Our starting design was a nanobody of 118 residues, and its target was a class IV aminotransferase from Streptomyces albidoflavus. Every structure and every change in binding here came from computation, not measurement.

The target sequence: PRSTLPRPSAASDAYQRPPPHGPLRVRSVVHRRDLPEVKSVGLCPTLRLRRQAQRAGYDDVLFTGPDGDILEGGTWNVGLVRGGEVVWPGGEVLAGTTRQLLRRATDGPTELVGLADLDSVEAVFATNAAVGVRPVTGIDDREFPAAHPSVSRLAEIYQALPGSPL

The starting nanobody: QVQLQESGGGLVQPGGSLRLSCAASGSISLIKIMGWYRQVPGKERELVATINRDGITSFADSARGRFTISRGNAKNTVYLQMNNLKPEDTAVYYCWSFSRIRRGGETWGQGTQVTVSS

Residues are numbered sequentially along each chain, without an antibody numbering scheme.

The nanobody's CDR1 and CDR2 met around E122, on a strand of the target. I33 leaned on that glutamate, N52 hydrogen-bonded to it, and K32 bonded to the backbone of neighbouring V121. The binder's L47, T50 and S58 gathered around P149, in a target helix, while W96 and F98 of CDR3 covered P145 in the preceding loop. This design was our first lead.

## Variant 1: F98M

The binder's F98 lay against the target's E143, F144 and P145. In the prediction, F98M seemed to hurt binding badly. No reliable pose emerged. Methionine is hydrophobic too, but it probably could not replace a flat, rigid ring against this loop.

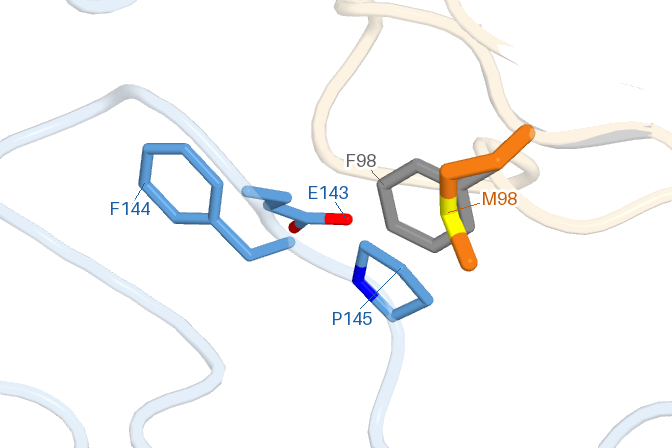
F98M overlaid on the earlier pose beside E143, F144 and P145, with the old side chain gray, the new one orange and target residues blue. Here and below, any dashes link polar atoms that lie close in one sampled model; only those that persist from model to model count as bonds in the text.

## Variant 2: T50Y and R103S

T50 rested on the target's P149, and R103, in CDR3, grazed its E143. The computed verdict was that this variant probably bound far less strongly. It could not be placed with confidence. A tyrosine may have crowded P149, though the two mutations were not separated.

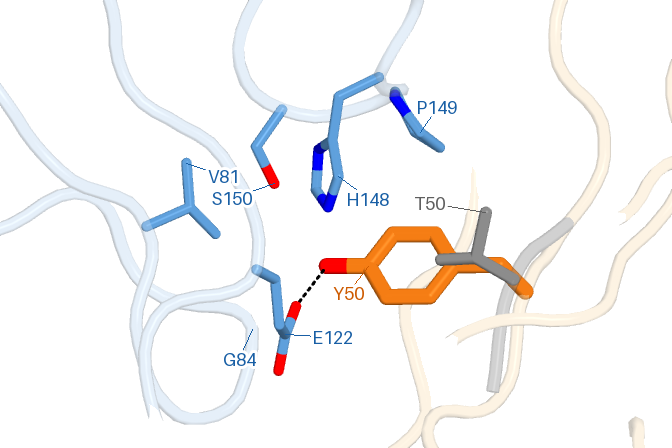
T50Y beside the target's E122, H148, P149 and S150.

## Variant 3: F59Y and R100N

F59, in CDR2, brushed the target's P149, and R100, in CDR3, lay against its D119. Swapping in F59Y and R100N left a stronger predicted binder, which became the current lead. The pose shifted, with Y59 still only brushing P149 and N100 hydrogen-bonding to D119. A short amide may have suited that carboxylate better than a long arginine, but neither mutation was tried alone.

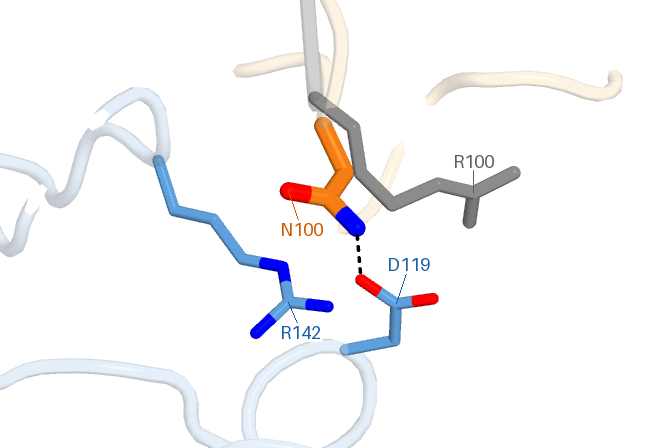
R100N near the target's D119 and R142.

## Variant 4: Y59F and R103D

Y59 lay at the edge of the target's P149, and R103 now had no lasting contact. In predicted binding, Y59F with R103D was neither a gain nor a loss, so the lead stood. F59 skimmed P149, and D103 skimmed the target's E143. Both positions were probably too peripheral for a hydroxyl or a reversed charge to matter much.

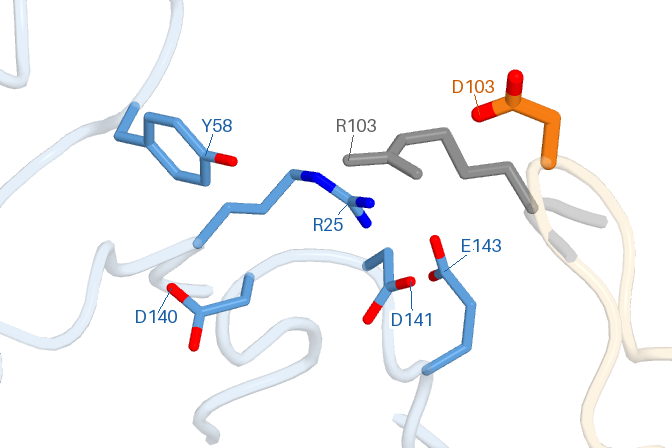
R103D near the target's R25, D140, D141 and E143.

## Variant 5: S58I and R103Y

S58, in CDR2, sat against the target's P149, while R103 had no regular partner. Together, S58I and R103Y seemed to do severe harm to predicted binding. The model found no dependable pose. Since position 103 had tolerated aspartate, the likelier culprit was a bulky, branched isoleucine beside the proline.

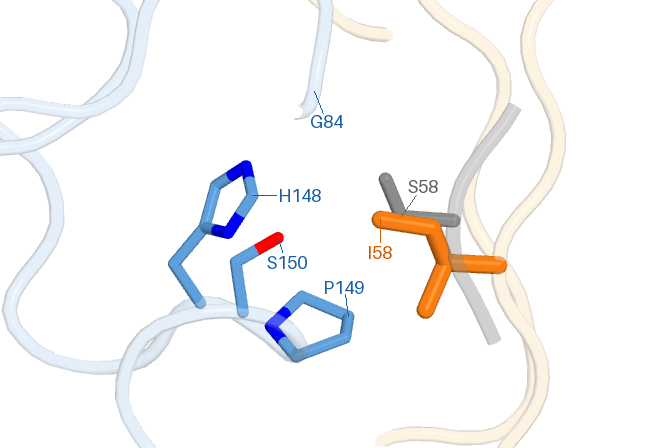
S58I beside the target's G84, H148, P149 and S150.

## Variant 6: I33F and F98M

I33 touched the target's E122, and F98 covered its E143 to P145. This variant was expected to bind much less strongly than the current lead. Its placement was uncertain. F98M had already had that effect alone, so we learned little about phenylalanine at 33.

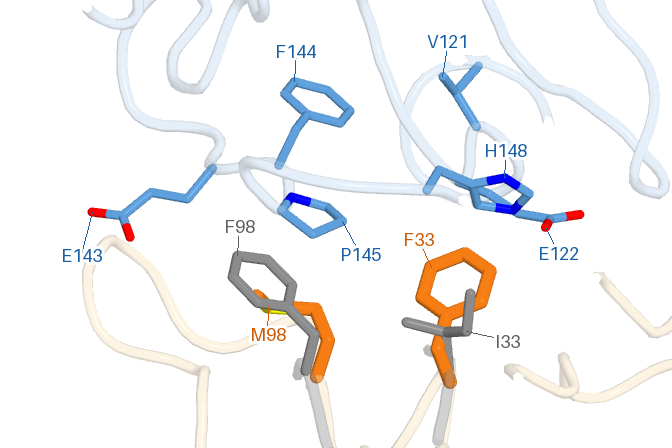
I33F and F98M overlaid on the earlier pose, near the target's E122, F144 and P145.

## Variant 7: I33E and F98Y

The same two binder residues changed, I33 on the target's E122 and F98 on its loop. Introducing I33E and F98Y gave a far weaker predicted binder. No convincing complex formed. Glutamate beside E122 could have brought two negative charges together, although the tyrosine may have contributed.

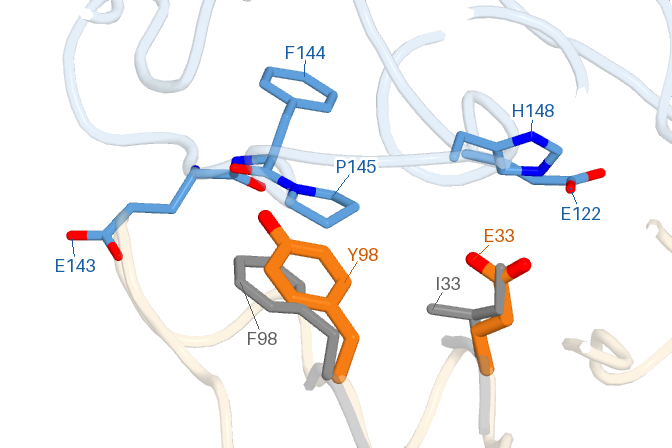
I33E and F98Y overlaid on the earlier pose, near the target's E122, F144 and P145.

## Variant 8: N52R

N52 lay against the target's E122 and hydrogen-bonded to it. For predicted binding, N52R was a long step backward. The nanobody had no settled position. Arginine facing glutamate sounds attractive, but a salt bridge needs the right geometry, and this side chain was probably too long.

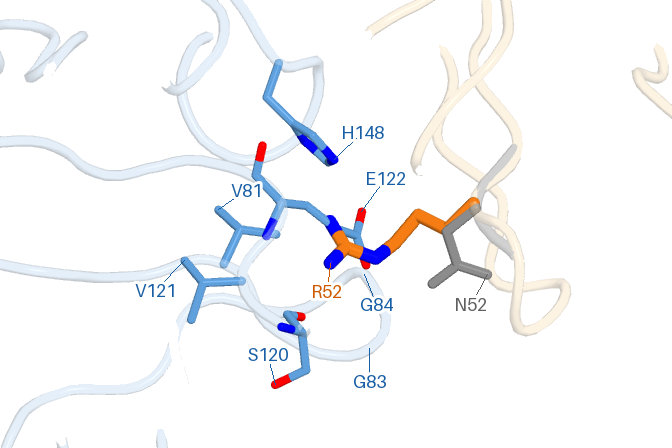
N52R overlaid on the earlier pose, near the target's G83, G84 and E122.

## Variant 9: I33L

I33, in CDR1, leaned on the target's E122. I33L seemed to help binding in the model, and this variant became the current lead. Leucine kept the same partner, so the contacts alone did not explain the gain. Moving the branch one carbon outward may have improved the fit against the glutamate's methylenes.

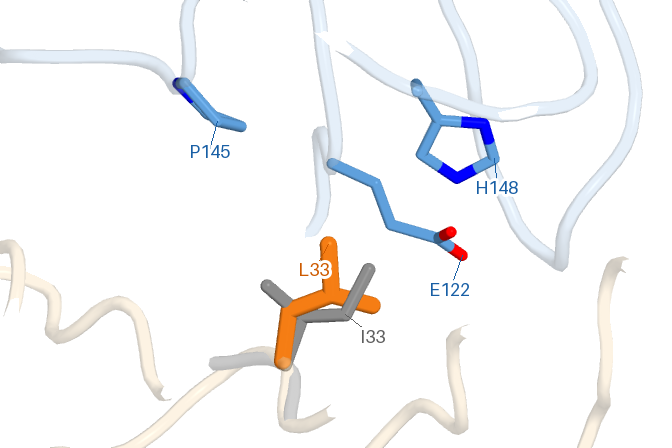
I33L near the target's E122, P145 and H148, with the old binder laid onto the new pose.

## Variant 10: T50W and N52T

T50 touched the target's P149, and N52 held its E122. By prediction, this variant probably bound far more weakly. No trustworthy pose was found. Tryptophan may have been too large, as tyrosine may have been before it, and threonine too short to keep the hydrogen bond. Either could have been responsible.

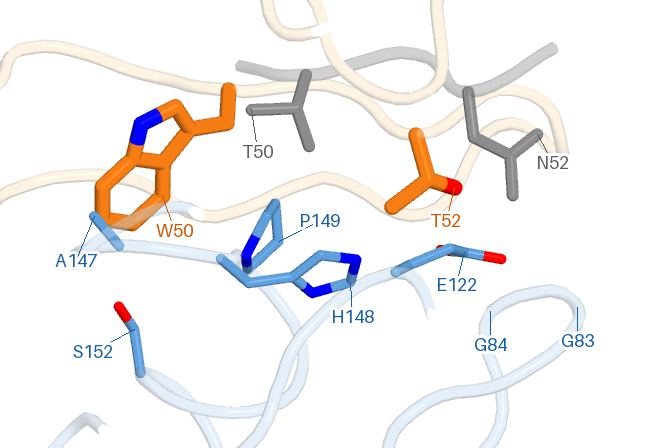
T50W and N52T near the target's G83, E122, H148 and P149.

## Variant 11: N52R and I101S

N52 bonded to the target's E122, while I101, in CDR3, grazed its E143. Swapping in N52R and I101S left a much weaker predicted binder. The complex was poorly defined. That echoed N52R alone, and serine at 101 offered no apparent rescue.

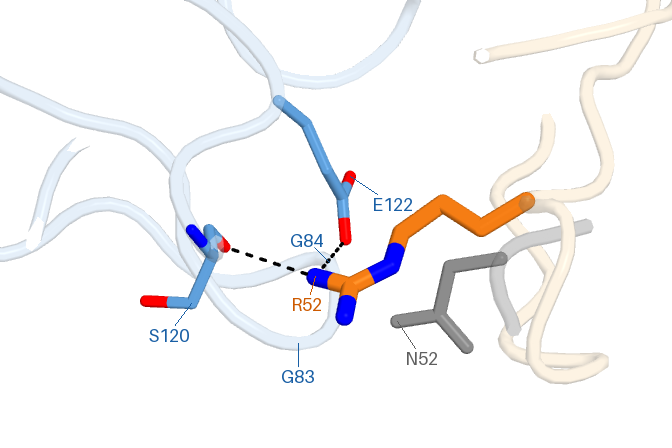
N52R near the target's G83, G84, S120 and E122.

## Variant 12: I56H and S58A

I56, in CDR2, rested on G83 in a target loop, and S58 on the target's P149. In computed binding, I56H with S58A was an improvement, and the pair joined the current lead. Both kept their partners, while the binder's R102 lost contact with the target's D141. Histidine may lie well against the exposed glycine backbone, and alanine may suit the nonpolar proline, but we could not divide the credit.

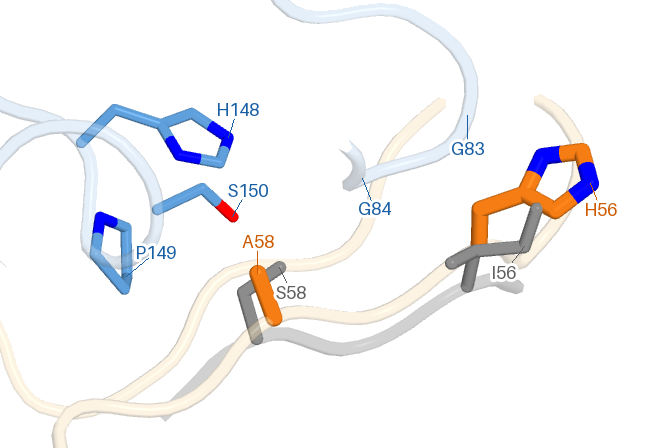
I56H and S58A near the target's G83, G84 and P149.

## Variant 13: N52E and Y59P

N52 hydrogen-bonded to the target's E122, and Y59 brushed its P149. N52E with Y59P appeared very damaging to predicted binding. The model could not settle on a pose. Glutamate may have repelled E122, and proline may have distorted the binder's backbone.

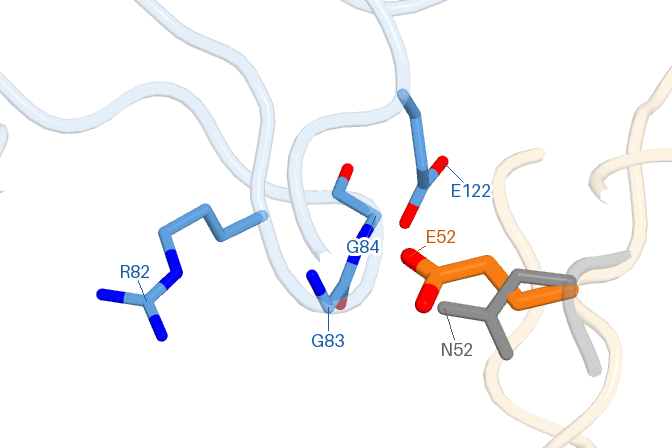
N52E overlaid on the earlier pose, near the target's R82, G83 and E122.

## Variant 14: A58S and F98Y

A58 sat on the target's P149, and F98 on its E143 to P145. This variant was predicted to bind far less strongly. Yet both residues kept those contacts and added hydrogen bonds to the target's backbone, S58 to G84 and Y98 to F144. The contacts did not explain the loss, though burying a hydroxyl can cost more in shed water than its bond repays.

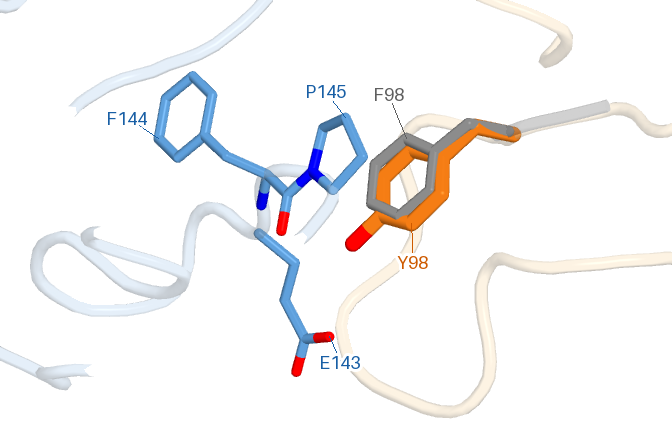
F98Y against the target's E143, F144 and P145.

## Variant 15: L33Y

L33 lay against the target's E122. Putting in L33Y left a far weaker binder in the prediction. No clear binding arrangement survived. The space that accepted isoleucine and leucine was probably too tight for an aromatic ring.

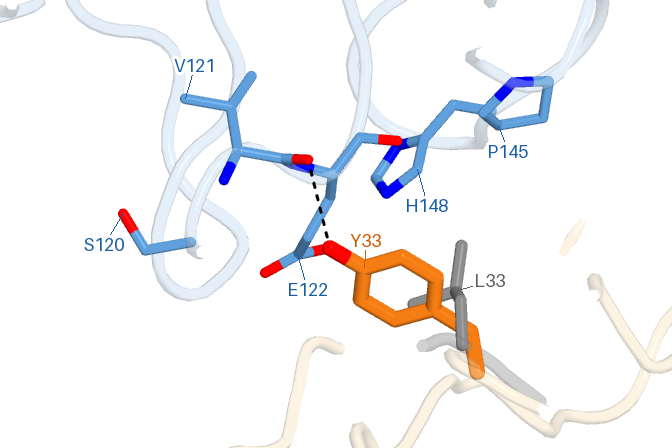
L33Y near the target's V121, E122, P145 and H148.

## Variant 16: F98Y and I101L

F98 covered the target's E143 to P145, and I101 just reached E143. In predicted binding, F98Y with I101L was a step backward. Y98 stayed on the loop and bonded to the backbone of E143 and F144, the binder's G104 backbone bonded to E143, and L101 had no steady contact. Again extra hydrogen bonds brought no gain, perhaps because this site preferred a nonpolar ring.

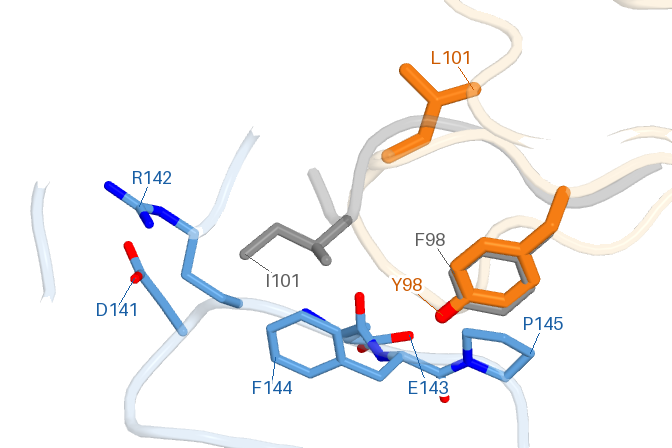
F98Y and I101L near the target's D141 to P145.

## Variant 17: I101R and R102G

I101 grazed the target's E143, and R102 no longer had a consistent partner. I101R with R102G seemed not to matter for predicted binding, and we kept the current lead. R101 formed a salt bridge with the target's D141 but also lay against its positively charged R142, while G102 skimmed E143. Attraction and repulsion may have cancelled.

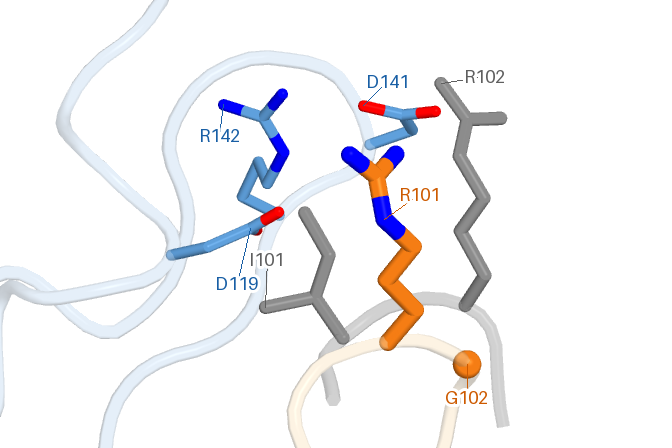
I101R and R102G near the target's D119, D141 and R142, with the old binder laid onto the new pose.

## Variant 18: L33Y and W96L

L33 touched the target's E122, and W96 its P145. The model suggested that this variant bound much less strongly. It yielded no credible pose. L33Y alone had done the same, so the cost of removing tryptophan from the proline remained unknown.

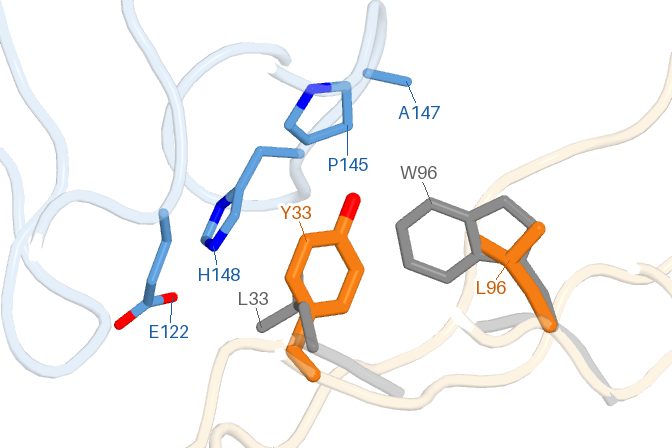
L33Y and W96L overlaid on the earlier pose, near the target's E122, P145 and H148.

## The design and its target

The best design was variant 12, carrying I33L, I56H, S58A, F59Y and R100N. It was predicted to bind far better than the start, with a confidently modelled interface.

Its sequence: QVQLQESGGGLVQPGGSLRLSCAASGSISLIKLMGWYRQVPGKERELVATINRDGHTAYADSARGRFTISRGNAKNTVYLQMNNLKPEDTAVYYCWSFSNIRRGGETWGQGTQVTVSS

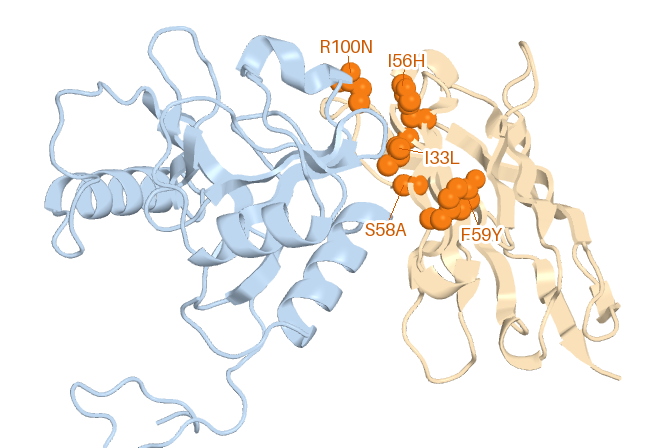
The whole final complex, with the target pale blue, the binder pale orange and side chains that differ from the start as orange spheres.

So what did this target want? At its E122, the predictions favored leucine at binder position 33 and asparagine at 52, with K32 holding the backbone of V121. On its loop from E143 to P145, they favored phenylalanine at 98, beside W96. Around its P149, they favored small residues, T50 and A58, alongside L47, and the best design put H56 on the target's G83. The evidence was firmest at 33, 52 and 98, where single mutations were tried.

Binder positions 59 and 101 to 103 looked peripheral, and the bond from N100 to the target's D119 was not among the final contacts. The predictions argued against an aromatic ring at 33, arginine at 52 and methionine at 98. From paired mutations, they also cautioned against bulk at 50 or 58, a negative charge facing E122, and tyrosine at 98. Overall, they favored a close fit of modest side chains over added charges or hydrogen bonds.